The starting design is a 66-residue minibinder whose three helices lie across a mostly helical face of the DH domain of human Rho guanine nucleotide exchange factor 11.

Target: DRQEVINELFVTEASHLRTLRVLDLIFYQRMKKENLMPREELARLFPNLPELIEIHNSWCEAMKKLREEGPIIKEISDLMLARFDGPAREELQQVAAQFCSYQSIALELIKTKQRKESRFQLFMQEAESHPQCRRLQLRDLIISEMQRLTKYPLLLESIIKHTEGGTSEHEKLCRARDQCREILKYVNEA

Starting binder: QSRFEMLDEESKAFWQEFAKNQKGTFDAFGFKNIEEFLKRGEEIEEAQGKSKGFDPFEAVLTDELQ

Predicted complex (target, then binder):
């Protein structure tokens, strides 16, 4: 039903934010502090990560606020448009495109450094064994943003199916889904 | 039944084009197709949301992680 999909959206957005925070705290910040690689290489592994985290964090805060207004969320389209339309869309697609466009290069760099540099290999063994990683690897955390972006239009399709046609809510949700697809096209081509 | 499998043919065409353009990424990360890519994303999210029953909005990585 509609509320179940909305709850899934909120819970999975929070889960994604946690994934980005693990990427940041367990990998990015520690690699920076331990000087495991030149800053230029580090920037290629984690481009725009602080900005990306803030985008997802601020949306999670808006979701929390909406959830606190009551157990039943009658209208969610303005929350979606606030994230995916207008200046917010432009921000997300620019930040996410930079992050995602380097993901294959980042993976190759990680593989190379693990094979060639014992300091990096030891760091990775310890970092990936950290309980907060919950058995996930750095590669899982890096690809998660693209995976998250792909989920948004799918979740929106499910909400749209449970929303009365011919209403403003329905029209706005369809617009939000279309904006999510445009973001993916932009990110896909960057 | 996955959300991808429940899509109509027009929507599936969008995702087929996306997957075509992301073939390099899929190869590098070891995904055979869009369905596997999406399923892995769900698994990663479930791992984060299953921890100890905490409210995901309150899941803050503390100073102990640094």
């Amino acid at each position: 039903d509609r509320q179940e999909v909305i709850n899934e959206l909120f819970v999975t957005e929070a889960s994604h934010l946690r994934t980005l925070r693990v990427l940041d705290l367990i990998f990015y910040q520690r690699m920076k502090k331990e000087n495991l690689m030149p800053r230029e290489e580090l920037a290629r592994l984690f481009p725009n990560l602080p900005e990306l985290i803030e985008i997802h964090n601020s949306w999670c805060e808006a979701m929390k606020k909406l959830r606190e207004e009551g157990p039943i969320i009658k209208e969610i389209s303005d929350l979606m448009l606030a994230r995916f339309d207008g200046p917010a869309r432009e921000e997300l697609q620019q930040v996410a495109a930079q992050f995602c466009s380097y993901q294959s290069i980042a993976l190759e760099l990680i593989k190379t450094k693990q094979r060639k540099e014992s300091r990096f290999q030891l760091f990775m063994q310890e970092a990936e064994s950290h309980p907060q990683c919950r058995r996930l690897q750095l590669r899982d955390l890096i690809i998660s943003e693209m995976q998250r972006l792909t989920k948004y239009p799918l979740l929106l399709e499910s909400i749209i199916k449970h929303t009365e046609g011919g209403t403003s809510e329905h029209e706005k949700l369809c617009r939000a889904r279309d904006q999510c697809r445009e973001i993916l096209k932009y990110v896909n081509e960057a | 039944q996955s959300r991808f499998e429940m899509l109509d043919e027009e929507s599936k065409a969008f995702w087929q084009e996306f997957a075509k353009n992301q073939k390099g990424t899929f190869d590098a990360f070891g995904f055979k197709n869009i369905e596997e890519f999406l399923k892995r994303g769900e698994e990663i999210e479930e791992a984060q949301g299953k921890s100890k029953g905490f409210d995901p909005f309150e899941a803050v990585l503390t100073d102990e992680l640094q």

Binder helix 1 sets aromatic side chains against target Thr150, Leu154 and Leu184. Helix 2 forms salt bridges with target Asp140, Arg148 and Lys151, while helix 3 rests near target Val11 and Ala14. All structures and outcomes here are computed, not measured. Each variant is built on the best design so far, called the template, and every replacement is in the binder.

The first variant is Met6Gln + Phe37Ser + Gly49His. Met6 makes a backbone hydrogen bond to target Lys161, Phe37 in helix 2 lies against target Ile143, Met146, Gln147 and Thr150, and loop residue Gly49 grazes target Ser15. Put simply, the trio is predicted to make the binder stick more tightly, and it becomes the template. Ser37 adds a hydrogen bond to target Gln147 and His49 makes one to Ser15, while Gln6 only brushes Lys161. The new bonds may outweigh the lost aromatic contact, though no single replacement can be credited.

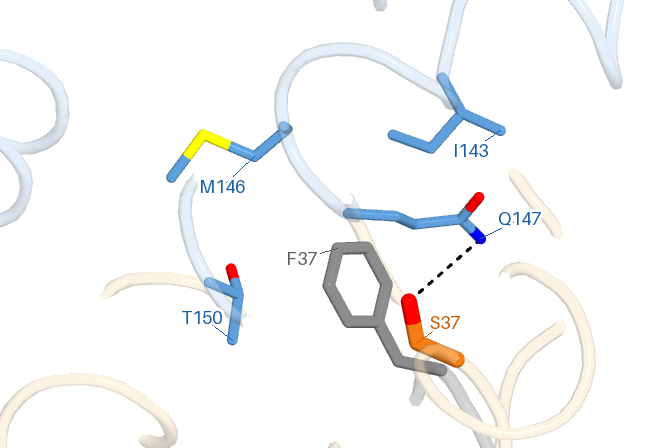
Phe37Ser beside target Ile143, Met146, Gln147 and Thr150, with the old side chain gray, the new one orange and target residues blue. Each close-up shows one of several predicted models, with close polar atoms joined by dashes; only those that persist from model to model count as bonds in the text.

Asn21Lys changes a helix 1 residue that hardly reaches target Asn188. Here, predicted binding stays about where it was, and the template is kept. Lys21 forms a salt bridge with target Glu189, but binder Glu17 also ends up near that acid, possibly cancelling the benefit.

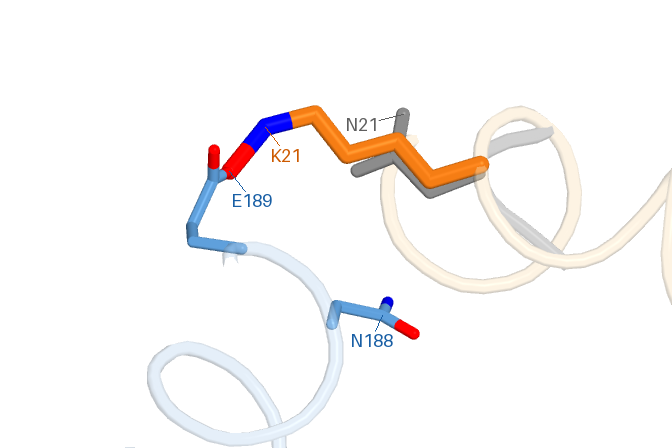
Asn21Lys with target Asn188 and Glu189.

Next is Ser11Asp + Trp15Ala + Ala47Asp. In helix 1, Ser11 hydrogen-bonds to target Arg181 and Trp15 covers target Thr150, Pro153, Leu154 and Leu184; in helix 2, Ala47 meets target Arg134 and Leu136. Computed affinity falls far below the template's. Asp11 and Asp47 pair with target Arg181 and Arg135, respectively, but Asp11 also sits near target Glu157, and Ala15 holds no lasting contact. Charge repulsion and an uncovered hydrophobic patch are both plausible causes.

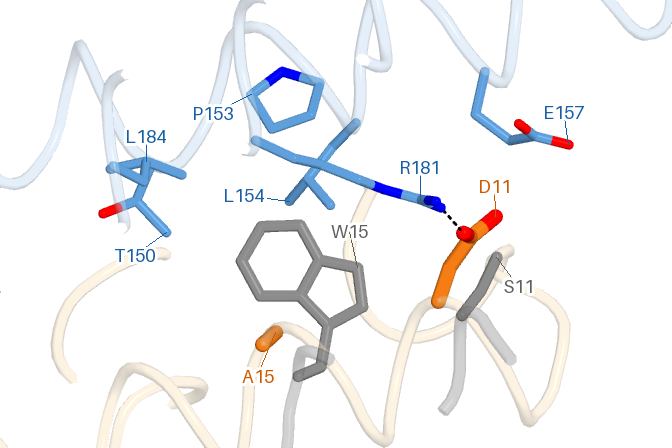
Trp15Ala and Ser11Asp with target Thr150, Pro153, Leu154, Glu157, Arg181 and Leu184.

In Arg3Leu + Leu38Asn + Gln48Ser, Arg3 in the opening loop starts against target Leu154. Along helix 2, Leu38 touches target Thr150, and Gln48 hydrogen-bonds to target Arg18 and Thr19. Once these replacements are made, the modelled interaction is essentially preserved, and the template stands. Leu3 still meets Leu154, Asn38 makes only glancing contacts, and Ser48 bonds to the backbone of target Ser15. New hydrogen bonds from binder Gln6 and Ser11 may offset the losses.

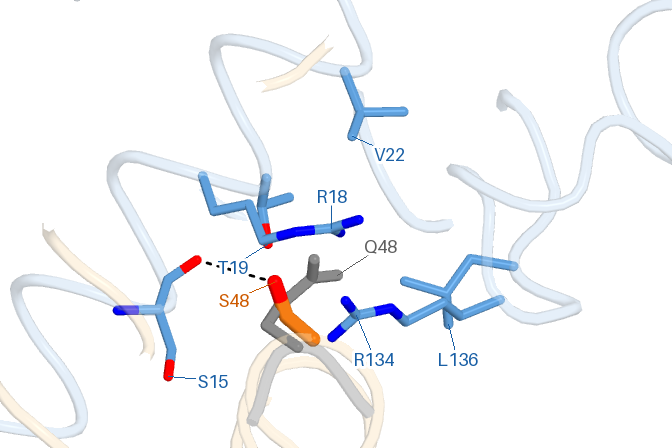
Gln48Ser among target Ser15, Arg18, Thr19 and Arg134.

Ile44Val trims a helix 2 side chain that rests on target Leu136 and Asp140. It renders the binder slightly more potent in predicted binding and is carried forward. Val44 touches the same two residues, so the contacts don't explain the small gain.

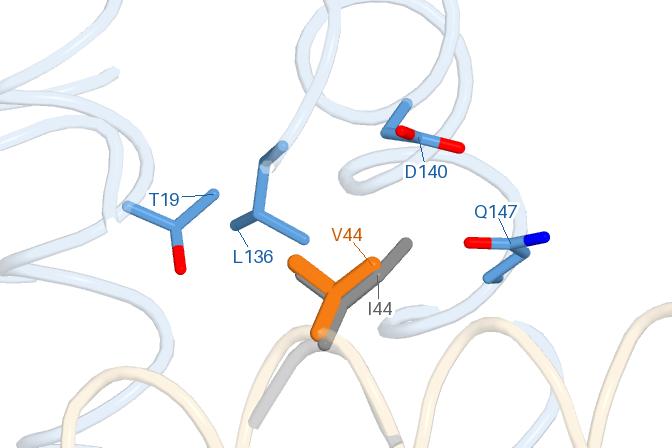
Ile44Val near target Thr19, Leu136, Asp140 and Gln147.

Phe14Trp + Phe18Gln + Gly41Arg alters two helix 1 rings: Phe14 lies on target Arg181, Leu184 and Lys185, and Phe18 on target Met146, Thr150, Leu184 and Asn188. Gly41 in helix 2 just reaches target Gln147. Swapping these in is expected to leave a far weaker binder. The complex can no longer be placed reliably, so there are no new contacts to interpret. Losing the Phe18 ring or crowding position 41 could be responsible.

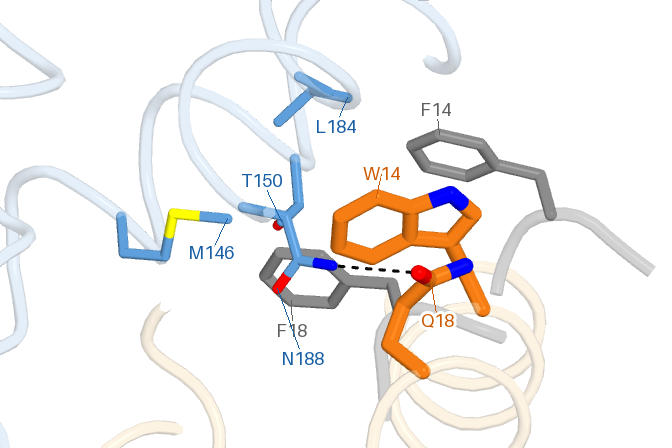
Phe14Trp and Phe18Gln near target Met146, Thr150, Leu184 and Asn188, with the old binder overlaid on the new pose.

Arg3Phe changes a loop residue that only skims target Leu154 in this template. In short, the binder is predicted to stick less tightly. Phe3 finds no stable partner, and binder Gln22 loses its hydrogen bond to target Asn188. The ring apparently offers nothing to make up for such shifts elsewhere.

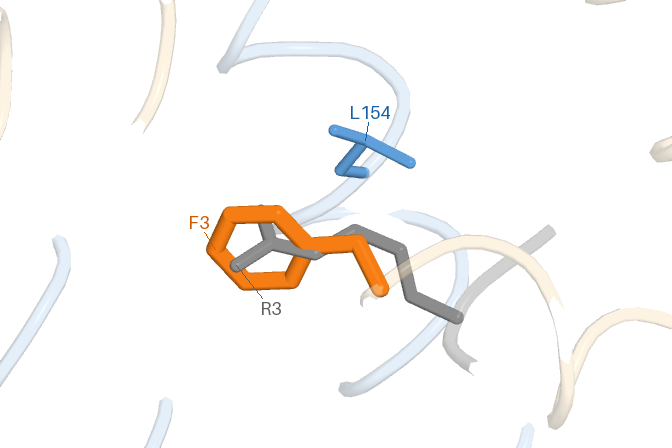
Arg3Phe beside target Leu154.

Ser11Thr adds a methyl group to the helix 1 residue that hydrogen-bonds to target Arg181. With this replacement, computed binding gets far worse. Thr11 keeps the bond and leans on Arg181, while binder Phe4 and Phe18 lose contact with target Leu154 and Met146, respectively. A beta-branched side chain may disturb how the helix sits, although the contacts hardly account for so large a drop.

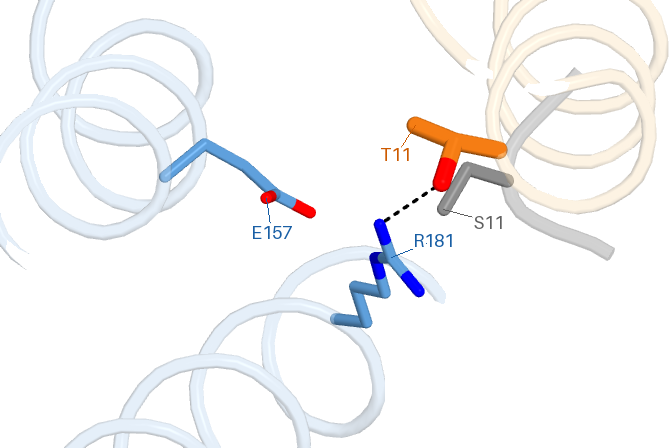
Ser11Thr with target Glu157 and Arg181.

Phe31Glu + Glu42Tyr + Val60Phe spans three regions. Loop residue Phe31 grazes target Ile143 and Gln147, Glu42 in helix 2 pairs with target Lys151, and Val60 in helix 3 sits on target Ala14 and Arg18. Predicted affinity is greatly diminished versus the template. Glu31 has no steady partner, Tyr42 trades the salt bridge for contact with target Lys151 and Leu154, and Phe60 lands on target Leu17, Cys60, Glu61 and Lys64. That relocation suggests the ring is too big for valine's site, though all three replacements may contribute.

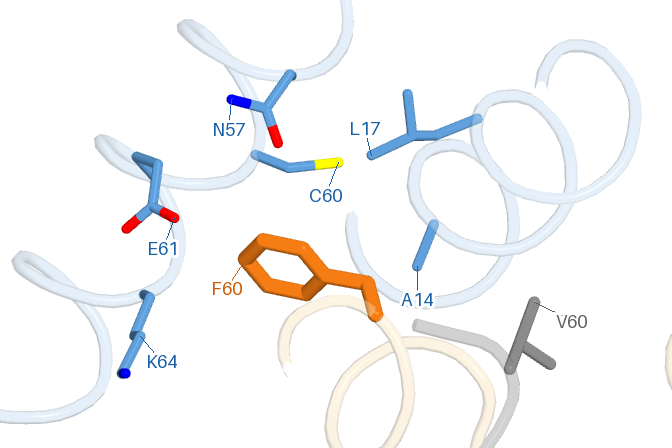
Val60Phe near target Ala14, Leu17, Cys60, Glu61 and Lys64, with the old binder overlaid on the new pose.

Trp15Arg + Lys50Trp + Asp63Trp replaces the tryptophan on the target's Thr150 and Leu154 patch, along with two loop residues. Lys50 sits near the like-charged target Arg134, and Asp63 forms salt bridges with target Arg18 and Arg134. With these in place, the modelled interaction is badly undermined. Arg15 retains only Leu154, Trp50 meets Arg18, and Trp63 spreads over target Arg18, Arg21, Val22 and Gln132. The added bulk probably cannot repay the lost salt bridges and a charge on a hydrophobic patch.

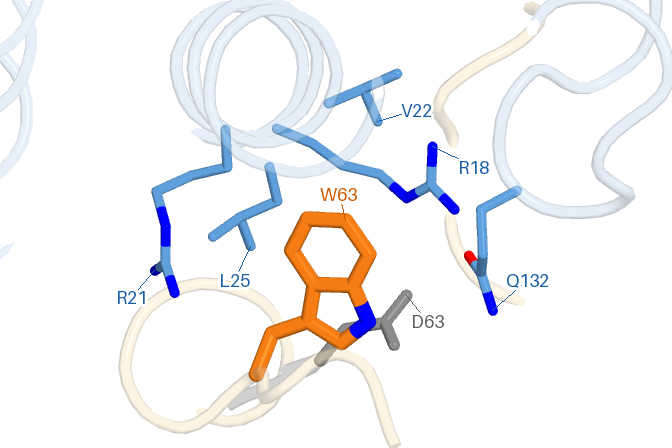
Asp63Trp near target Arg18, Arg21, Val22 and Gln132, with the old binder overlaid on the new pose.

In Leu7Ala + Trp15Leu + Leu65Ile, loop residue Leu7 has no consistent contact, Trp15 covers the same patch, and Leu65 in the tail touches target Arg21, Val22, Leu25 and Gln132. The combination renders the binder more potent in predicted binding and becomes the template. Ala7 brushes target Leu154 and Glu157, Leu15 keeps Thr150 and Leu154, and Ile65 extends to target Arg18 and Ile26. A better-seated tail may help, but its effect isn't isolated. Position 15 evidently can do without tryptophan, perhaps because leucine supplies hydrophobic cover that alanine and arginine do not.

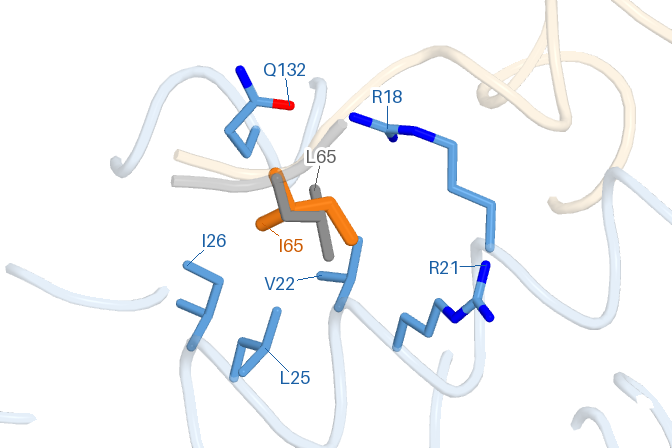
Leu65Ile among target Arg18, Arg21, Val22, Leu25, Ile26 and Gln132.

Now take Arg3Phe + Val44Ile + Glu45Asp. In this template, Arg3 touches target Val5 and pairs with target Glu8, Val44 rests on target Leu136, and Glu45 in helix 2 bridges to target Arg148 and Lys151. Swapping in this set is predicted to leave a weaker binder. Phe3 nestles among target Val5, Glu8, Lys151, Leu155 and Ser158, and Ile44 adds target Asp140, but the salt bridges from positions 3 and 45 disappear. Asp45 is probably too short to reach, and the other two residues each fared less well in single comparisons.

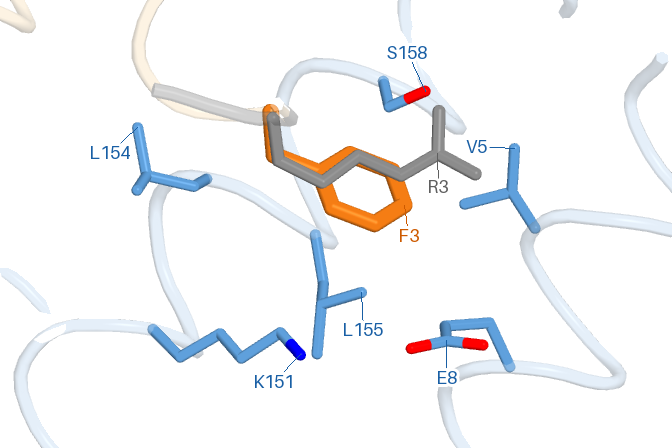
Arg3Phe with target Val5, Glu8, Lys151, Leu155 and Ser158.

Phe14Trp + Ser37Tyr + Val60Asn changes one residue per helix. Phe14 lies on target Arg181, Leu184 and Lys185, Ser37 hydrogen-bonds to target Gln147, and Val60 touches target Ala14 and Arg18. Put simply, this binder is expected to stick less tightly. Trp14 keeps the same partners and Tyr37 adds target Ile143 and Met146, but Asn60 loses steady contact. Giving up valine's nonpolar fit is a plausible cost, and the larger rings may also shift the binder.

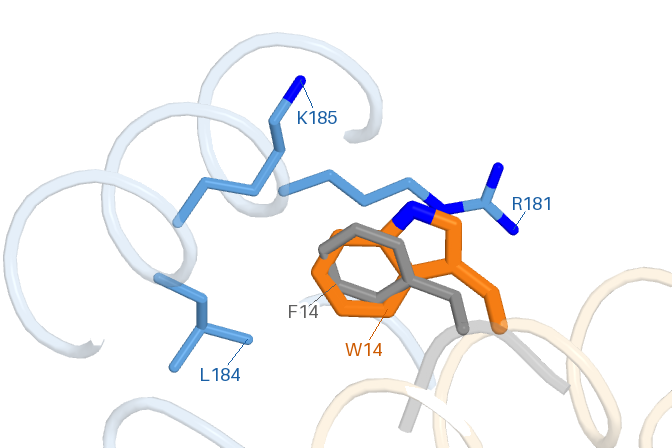
Phe14Trp against target Arg181, Leu184 and Lys185.

Phe4Tyr + Asp8Ser + Leu65's successor Ile65Pro all lie in the terminal loops. Phe4 touches target Leu154, Asp8 makes a backbone hydrogen bond to target Glu157 despite their like charges, and Ile65 covers the patch around target Val22. When it comes to this set, computed binding gets worse. Tyr4 keeps Leu154 and Ser8 adds a hydrogen bond to Glu157, but Pro65 retains only a backbone bond to target Gln132. The tail's lost hydrophobic contact seems the likeliest cause.

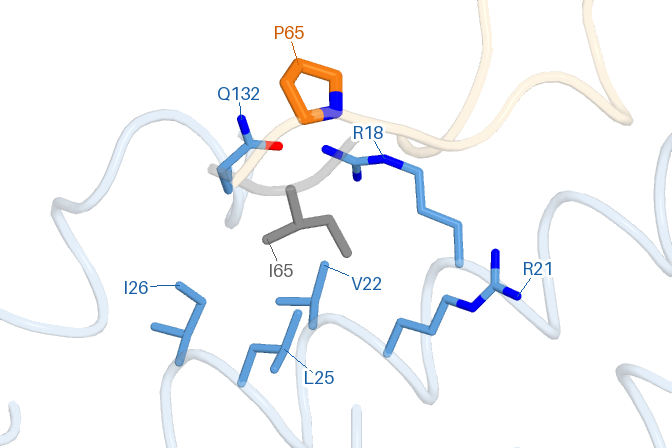
Ile65Pro with target Arg18, Arg21, Val22, Leu25, Ile26 and Gln132.

The best design overall carries Met6Gln + Leu7Ala + Trp15Leu + Phe37Ser + Ile44Val + Gly49His + Leu65Ile. Its interface is modelled with confidence, and it is predicted to bind far better than the start.

Final binder: QSRFEQADEESKAFLQEFAKNQKGTFDAFGFKNIEESLKRGEEVEEAQHKSKGFDPFEAVLTDEIQ

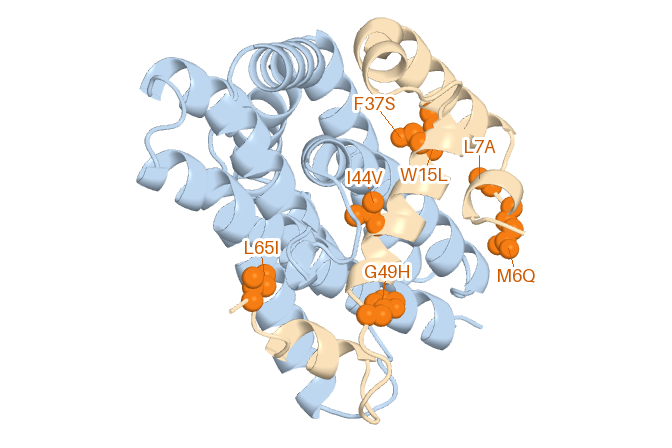
The final complex, with the target pale blue, the binder pale orange and side chains that differ from the start as orange spheres.

For this target, the predictions favor a hydrophobic face on binder helix 1, with Phe14, Leu15, Phe18 and Phe29, and a small serine at position 11. Through the binder's middle, they favor hydrogen bonding from Ser37 and His49, a compact valine at 44, and glutamates at 42 and 45 facing the target's Arg148 and Lys151 patch. Toward the tail, the preferred design uses nonpolar Phe57, Val60 and Ile65, with Asp63 pairing with target Arg18 and Arg134. Binder positions 21, 38 and 48 look more tolerant.

The clearest things to avoid are threonine at 11 and phenylalanine at 3, each tested alone. Combined replacements argue more tentatively against alanine or arginine at 15, a polar residue at 18, shortening Glu45, removing the acids at 42 or 63, a bulky or polar residue at 60, and proline at 65.